Q: Here is the target, an ATP-cone domain-containing protein from Oceanirhabdus: MKVLKRNGSVQDFSIDKVKTSIRNAAEDTHKPITDGDVEILSRGIERRLESLMREEITSNDIFENTLLVLMKYRFYNLAKEYREGAMDR

And here is the starting nanobody: EVQLVESGGGLVQPGGSLRLSCAASGFTSDFIIAAWFRQAPGKEREGVSGIIPMIDRTYYADSVKGRFTISSDNAKNTVYLQMNSLRPEDTAVYYCARSDEYHDYLNLESSYDYWGKGTLVTVSS

Co-folded model of the target and the binder:
Amino acid sequence: MKVLKRNGSVQDFSIDKVKTSIRNAAEDTHKPITDGDVEILSRGIERRLESLMREEITSNDIFENTLLVLMKYRFYNLAKEYREGAMDR
Amino acid sequence: EVQLVESGGGLVQPGGSLRLSCAASGFTSDFIIAAWFRQAPGKEREGVSGIIPMIDRTYYADSVKGRFTISSDNAKNTVYLQMNSLRPEDTAVYYCARSDEYHDYLNLESSYDYWGKGTLVTVSS
């Protein structure tokens, strides 16, 4: 699965980058996030992205599906911090 | 305690417009999903529109698409329904609803935990 970047370049999808984004957002929530939580969330995000049945996805696809998974698993404060951090983009 | 209060209802002629407001008080968090439902006399209550602000997603019943617009102002803890090109069949009591939990189906009453008492909209000559 490939990611089309804002600059037009194409890169391989990296679940590790998604996990890093989750951990960075969690630092702003003042609540610790466990490695188990990160794994569960990242697996959920990966499954949603794969269900799109597309060879190429965008950064916005990753952003929207990450937010949706965070809300579905009831990580609402984490979702808020994730969204606010991404609004700099 | 916690309350949802609708306002903006009234009598309007066909083709007219109304803007409904749903003010929330007593809640300690932002809503996750919100919606408007309506119930015409003798009919079952039906979903009109819904919103998930976190992902900028909206839902509209087919009967109101292109005429109604749902929006929210999170800073004011308020949800709005702009109703344009009103028709006699839009006559109903309009209810706002919210949930502090995510649900996939915005048109289902069971998705929502908190309900207002409703505001009457009458579209008639």
């Amino acid at each position: 699965m490939k990611v089309l970047k804002r600059n037009g370049s194409v890169q391989d999808f990296s679940i590790d980058k998604v996990k890093t984004s989750i951990r960075n957002a969690a630092e702003d929530t003042h609540k610790p996030i466990t490695d188990g939580d990160v794994e569960i969330l990242s697996r959920g995000i990966e499954r949603r992205l794969e269900s799109l049945m597309r060879e190429e996805i965008t950064s916005n696809d990753i952003f929207e599906n990450t937010l949706l998974v965070l809300m579905k698993y009831r990580f609402y404060n984490l979702a808020k911090e994730y969204r606010e951090g991404a609004m700099d983009r | 305690e916690v309350q949802l209060v609708e306002s903006g209802g009234g009598l309007v002629q066909p083709g007219g417009s109304l803007r409904l407001s749903c003010a929330a008080s007593g809640f300690t968090s932002d809503f996750i999903i919100a919606a408007w439902f309506r119930q015409a006399p003798g009919k079952e209550r039906e979903g009109v529109s819904g919103i998930i602000p976190m992902i900028d997603r909206t839902y509209y019943a087919d009967s109101v698409k292109g005429r109604f617009t749902i929006s929210s102002d999170n800073a004011k803890n308020t949800v709005y329904l702009q109703m344009n090109s009103l028709r006699p069949e839009d006559t109903a009591v309009y209810y706002c609803a919210r949930s502090d939990e995510y649900h996939d189906y915005l048109n289902l009453e069971s998705s929502y935990d908190y309900w207002g008492k409703g505001t009457l909209v009458t579209v008639s000559s």

Where do they meet?

A: On a mostly helical face of the target, where a hydrophobic patch is bordered by basic residues. All structures and binding effects here are computed predictions, not laboratory measurements. Numbering is sequential along each chain.

The binder's Ile32, in CDR1, rests on target Tyr76. In CDR2, Met54 lies against target Met71, Ala79, Lys80 and Arg83, Ile55 touches Leu67, and Asp56 pairs with Arg83. In CDR3, Glu101 pairs with target Arg74, while Tyr102 covers Leu68, Met71 and Lys72 and makes a backbone hydrogen bond to Tyr76. Each step alters the parent, the best binder so far.

Q: What comes of Ile32 to Glu, Ile52 to Pro and Tyr102 to Lys?

A: The variant ranks far lower, with no reliable placement on the target. Charges replace the side chains resting on target Tyr76, Leu68 and Met71, probably a poor match, and proline may distort CDR2.

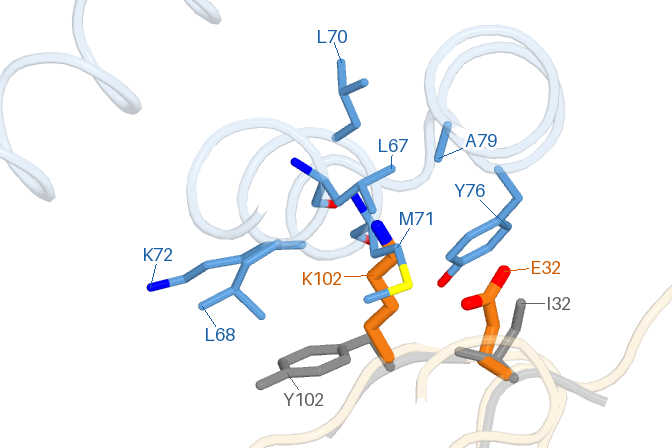
Tyr102 to Lys and Ile32 to Glu on the parent's pose (old side chains gray, new orange), near target Met71 and Tyr76 (blue). Throughout, dashed lines are the polar contacts of just the one model drawn; the description keeps to bonds found in a majority of the models.

Q: And Pro53 to Leu, Ile55 to Leu and Arg57 to Lys?

A: This ranks higher and becomes the parent. Leu55 reaches beyond target Leu67 to Glu64, Leu68 and Met71, and Lys57 makes a salt bridge with Glu64 that arginine lacked. Leu53 has no lasting contact. Binder Asp30 gains a bridge to target Lys80, while Asp56 loses its own. Broader packing and new charge pairs plausibly share the credit.

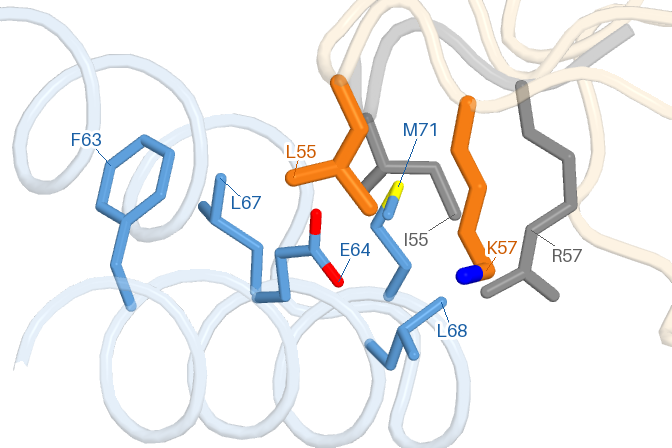
Ile55 to Leu and Arg57 to Lys, near target Glu64, Leu67 and Leu68.

Q: What about Ile52 to Tyr, Leu55 to Ser and Asp104 to Pro?

A: They are expected to hurt badly, and no trustworthy complex emerges. Serine probably cannot replace leucine's hydrophobic packing, tyrosine may crowd target Met71, and proline removes the charge paired with target Lys72.

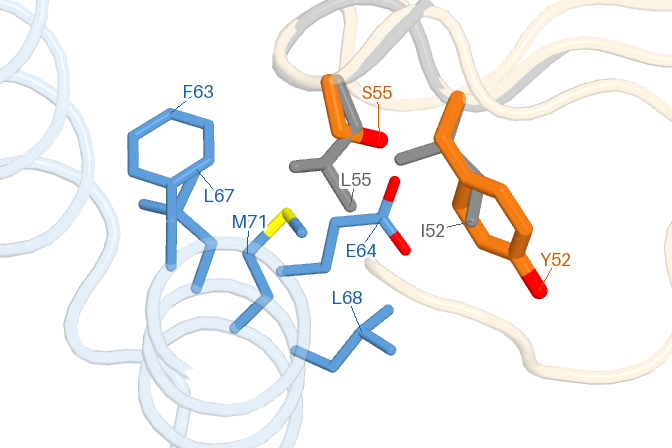
Leu55 to Ser and Ile52 to Tyr on the parent's pose, near target Leu67 and Met71.

Q: How do Asp30 to Glu, Ile52 to Gln and Asp100 to Gly fare?

A: They rank much lower. Glu30 keeps the bridge to target Lys80 and position 100 still grazes Tyr76, but Gln52 loses isoleucine's contact with Met71. That loss, or a floppier CDR3 with glycine, may be responsible.

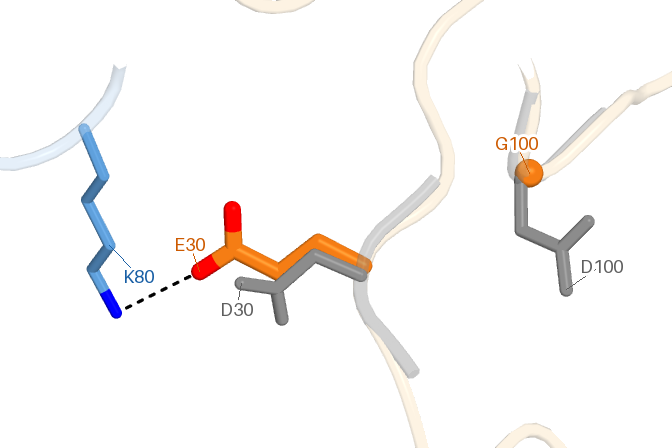
Asp30 to Glu and Asp100 to Gly, with target Lys80.

Q: Suppose the changes are Leu55 to Gly, Lys57 to Asn and Glu101 to Phe?

A: That step ranks far lower, leaving the binder's position uncertain. It strips away the leucine on the hydrophobic patch and the charges paired with target Glu64 and Arg74; any of these could matter.

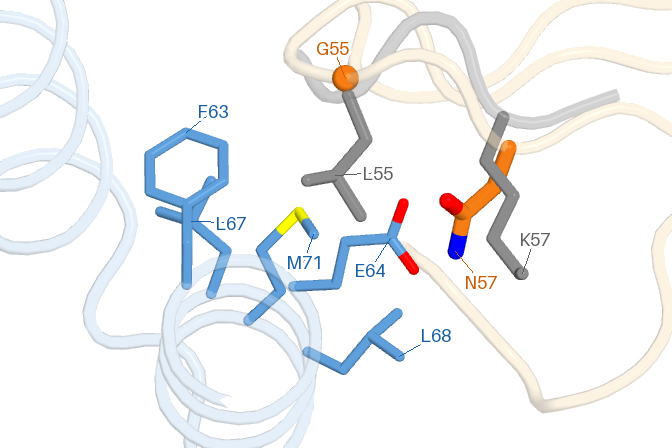
Leu55 to Gly and Lys57 to Asn on the parent's pose, near target Glu64 and Leu67.

Q: And Leu55 to Asn, Glu101 to Trp and Tyr102 to Met?

A: The set is expected to hurt greatly. New contacts cannot be assigned, but polar asparagine seems ill suited to the target's leucines, tryptophan cannot form a salt bridge with Arg74, and methionine lacks tyrosine's broad ring.

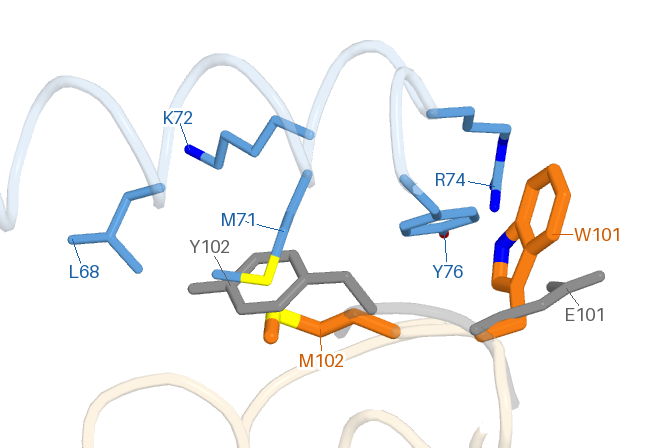
Tyr102 to Met and Glu101 to Trp on the parent's pose, near target Met71 and Arg74.

Q: What do Ile32 to Lys, Asp104 to Glu and Ser111 to Asn do?

A: Together they are expected to help, and they carry forward. Lys32 still leans on target Tyr76, presumably through its hydrocarbon stem. The longer Glu104 pairs with target Arg48 where aspartate paired with Lys72, and Asn111 stays off the interface. Binder Glu101 adds a hydrogen bond to Tyr76, though Leu55 leaves Met71. The new polar contacts may explain the gain.

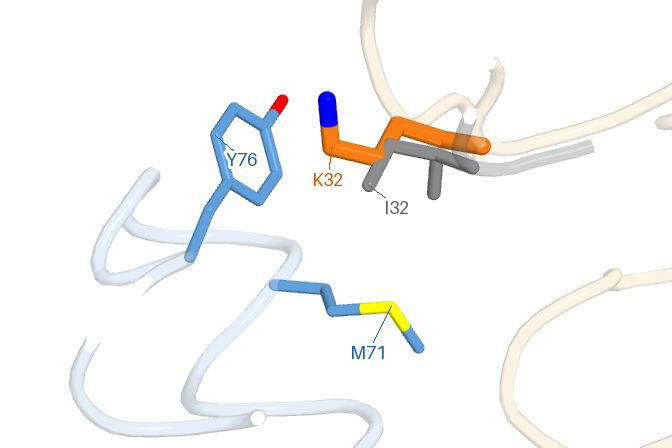
Ile32 to Lys, beside target Met71 and Tyr76.

Q: How about Asp30 to Glu, Leu55 to Phe and Glu104 to Gln?

A: This ranks far lower and yields no dependable arrangement. Phenylalanine may be too bulky for leucine's place against target Leu67 and Leu68, and glutamine gives up the charge facing Arg48.

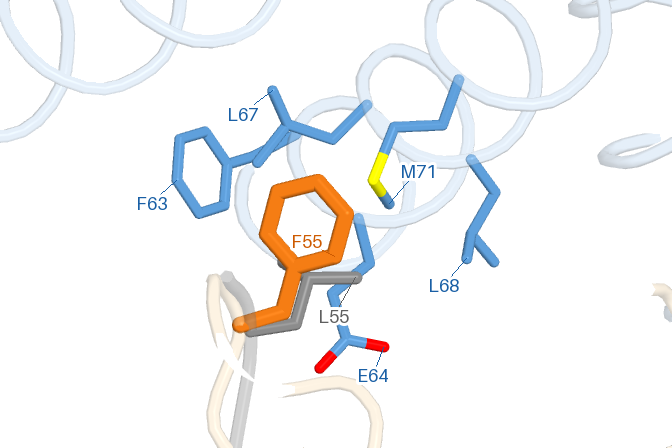
Leu55 to Phe on the parent's pose, near target Leu67 and Leu68.

Q: What follows from Lys32 to Trp, Ile52 to Met and Tyr102 to Leu?

A: A much lower rank, with the docking unresolved. The replaced residues all nestle around target Met71 and Tyr76, and their replacements are all hydrophobic, suggesting that shape matters here as well as greasiness.

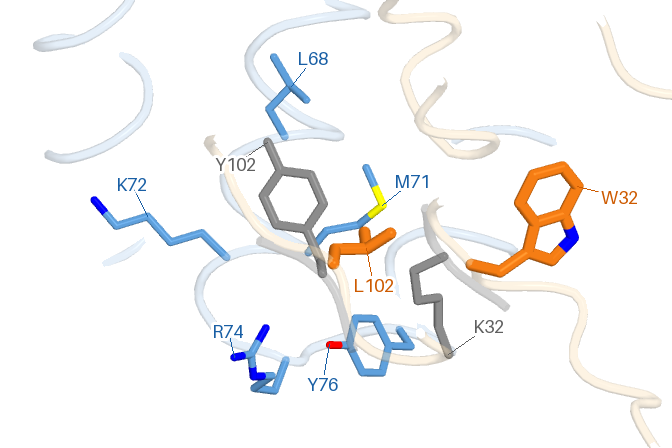
Tyr102 to Leu and Lys32 to Trp on the parent's pose, near target Met71 and Tyr76.

Q: And Lys32 to Asp, Asp100 to Ser and Glu101 to Asp?

A: These are expected to hurt considerably. Asp32 still meets target Tyr76, and Ser100 only brushes it, as before. Asp101 keeps its hydrogen bond there but loses the salt bridge to Arg74, probably because it is one carbon shorter.

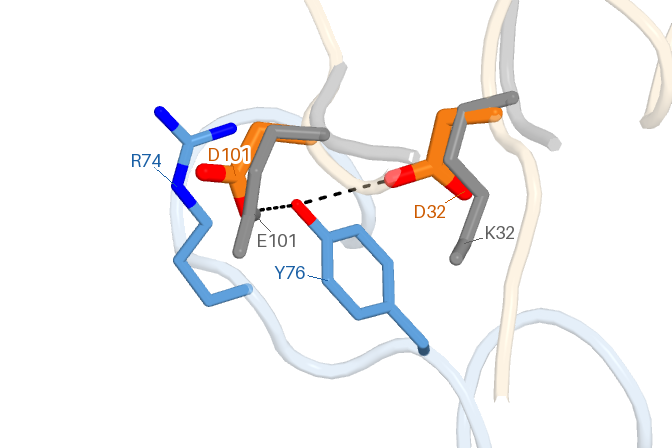
Glu101 to Asp and Lys32 to Asp, with target Arg74 and Tyr76.

Q: Where do Asp30 to Asn, Ile52 to Val and Glu101 to Asp land?

A: They rank lower than the parent. Val52 retains contact with target Met71, but binder positions 30, 101 and 57 lose their bridges to Lys80, Arg74 and Glu64, respectively. Lost charge pairing is a likely cause.

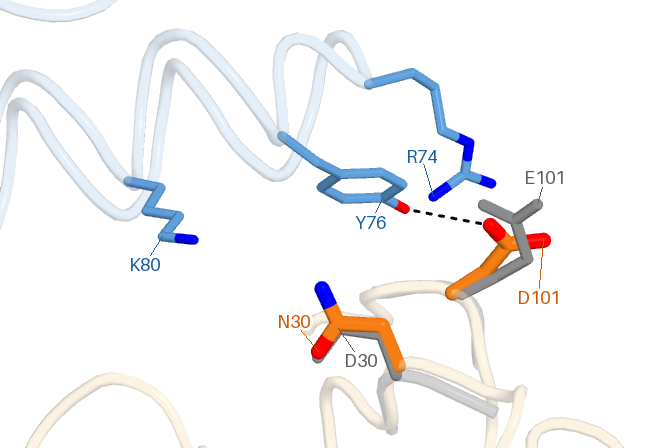
Glu101 to Asp and Asp30 to Asn, with target Arg74, Tyr76 and Lys80.

Q: What about Ile52 to Leu, Asp100 to Asn and Tyr102 to Asn?

A: The design ranks far lower, without a credible fit. The parent's Tyr102 spans target Leu68, Met71, Lys72 and Tyr76, a surface that small, polar asparagine is unlikely to cover.

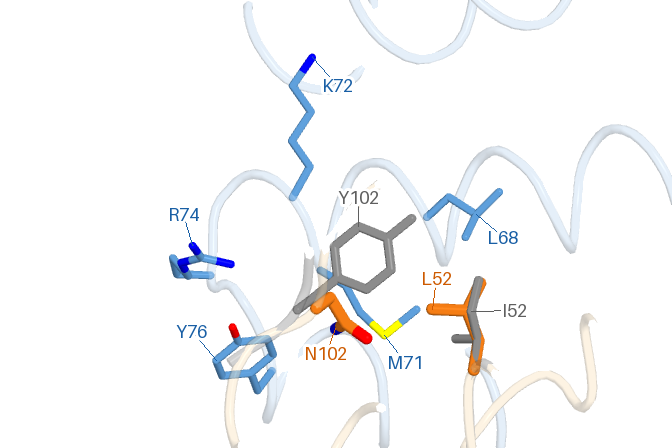
Tyr102 to Asn and Ile52 to Leu on the parent's pose, near target Met71 and Tyr76.

Q: And Met54 to Phe, Leu55 to Phe and Tyr102 to Glu?

A: That combination is expected to hurt severely, and its geometry is unsettled. Rigid rings may crowd the helical surface where methionine and leucine sat, while glutamate brings charge to target Leu68 and Met71.

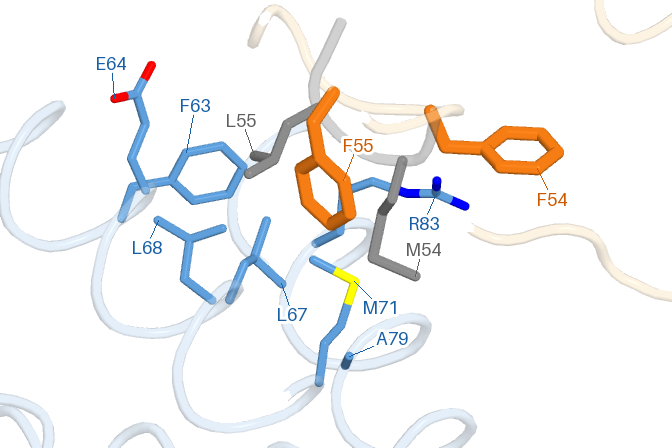
Met54 to Phe and Leu55 to Phe on the parent's pose, near target Leu67, Met71 and Arg83.

Q: How do Met54 to Pro, Leu55 to Arg and Asp100 to Asn compare?

A: They rank much lower, with no clear binding mode. Proline probably cannot match methionine's reach from target Met71 to Arg83, and arginine would put a charge against Leu67 and Leu68.

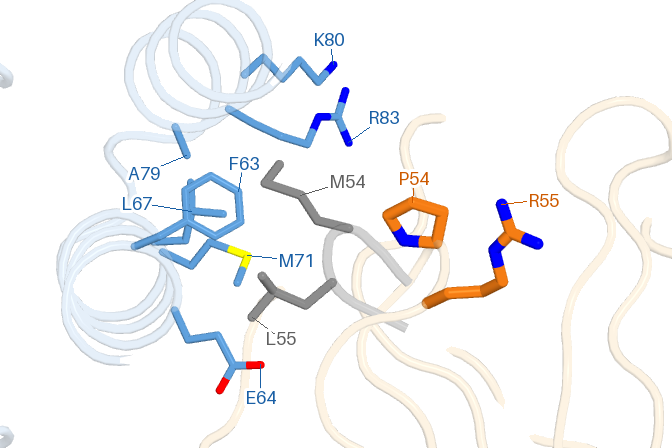
Met54 to Pro and Leu55 to Arg on the parent's pose, near target Leu67 and Arg83.

Q: What of Asp30 to Tyr, Leu55 to Val and Glu104 to Val?

A: This step ranks far lower and cannot be placed reliably. The acids facing target Lys80 and Arg48 are gone, and valine may be too short to fill leucine's space.

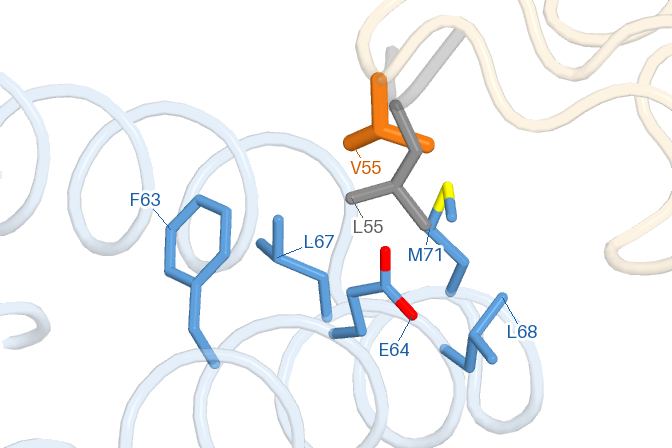
Leu55 to Val on the parent's pose, near target Leu67 and Leu68.

Q: And Met54 to Leu, Asp56 to Ser and Asn107 to Leu?

A: The result ranks higher and takes over as parent. Leu54 keeps target Ala79, Lys80 and Arg83, gives up Met71, and adds a backbone hydrogen bond to Arg83. Binder Leu55 lets go of Glu64. The hydrogen bond may contribute; positions 56 and 107 have no persistent contact before or after, so their role is unexplained.

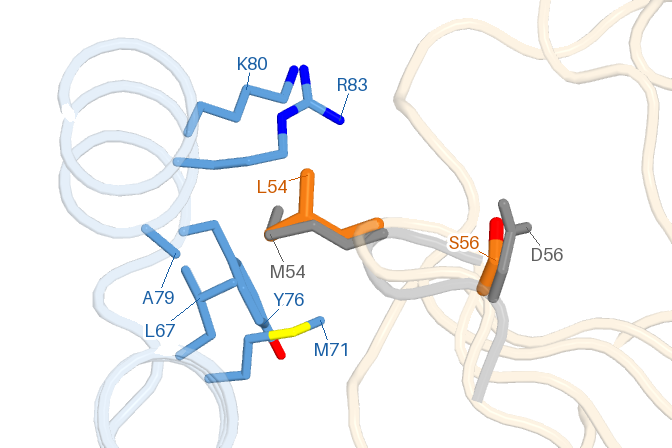
Met54 to Leu and Asp56 to Ser, near target Ala79, Lys80 and Arg83.

Q: What happens with Leu54 to Asp, Lys57 to His and Tyr102 to Met?

A: They are expected to hurt badly, giving no convincing complex. Likely costs are leucine's nonpolar contact with target Ala79, lysine's pairing with Glu64, and the ring against Met71 and Tyr76.

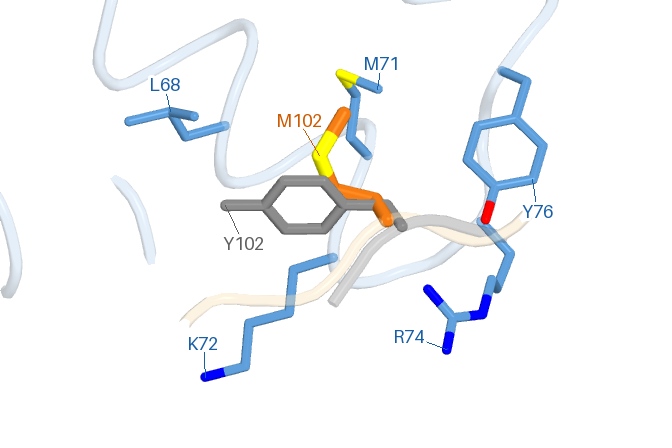
Tyr102 to Met on the parent's pose, near target Met71, Lys72 and Tyr76.

Q: And Leu55 to Ile, Asp100 to Lys and Leu107 to Phe?

A: The variant ranks far lower. Ile55 keeps target Leu67 but trades Leu68 for Arg83, while Lys100 and Phe107 hold no stable contact. Binder Asp30 loses its bridge, and Leu54 loses Ala79 and its hydrogen bond. Isoleucine's branching near the backbone may shift CDR2, though the other changes could contribute.

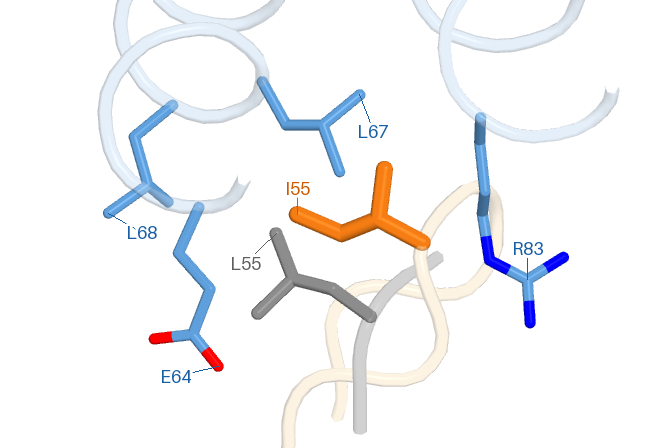
Leu55 to Ile, among target Glu64, Leu67, Leu68 and Arg83.

Q: Which design is best overall?

A: The one carrying Lys32, Leu53, Leu54, Leu55, Ser56, Lys57, Glu104, Leu107 and Asn111. It ranks far higher than the start, with moderate confidence in its predicted interface: EVQLVESGGGLVQPGGSLRLSCAASGFTSDFKIAAWFRQAPGKEREGVSGIILLLSKTYYADSVKGRFTISSDNAKNTVYLQMNSLRPEDTAVYYCARSDEYHEYLLLESNYDYWGKGTLVTVSS

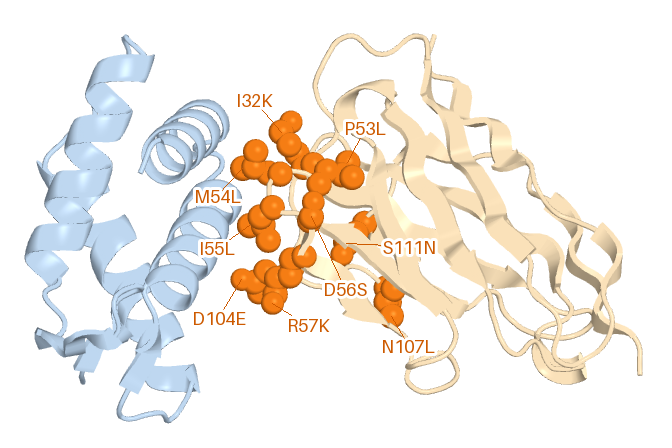
The whole final complex, target pale blue and binder pale orange, with changed side chains as orange spheres.

Q: What does this target want from a binder?

A: The predictions favor a closely fitted hydrophobic center: binder Tyr102 against target Met71, Lys72 and Tyr76, Leu55 on Leu67 and Leu68, and leucine or methionine at 54 beside Ala79. Position 32 accommodates isoleucine or lysine against target Tyr76. Around this they favor complementary charges: binder Asp30 for target Lys80, Lys57 for Glu64, Glu101 for Arg74, and Glu104 for Arg48 and Lys72.

They disfavor replacing binder Tyr102 or Ile52, putting small, polar, aromatic or beta-branched residues at 55, and shortening Glu101 or removing the paired acids. Since every step combines changes, each of these preferences is an inference.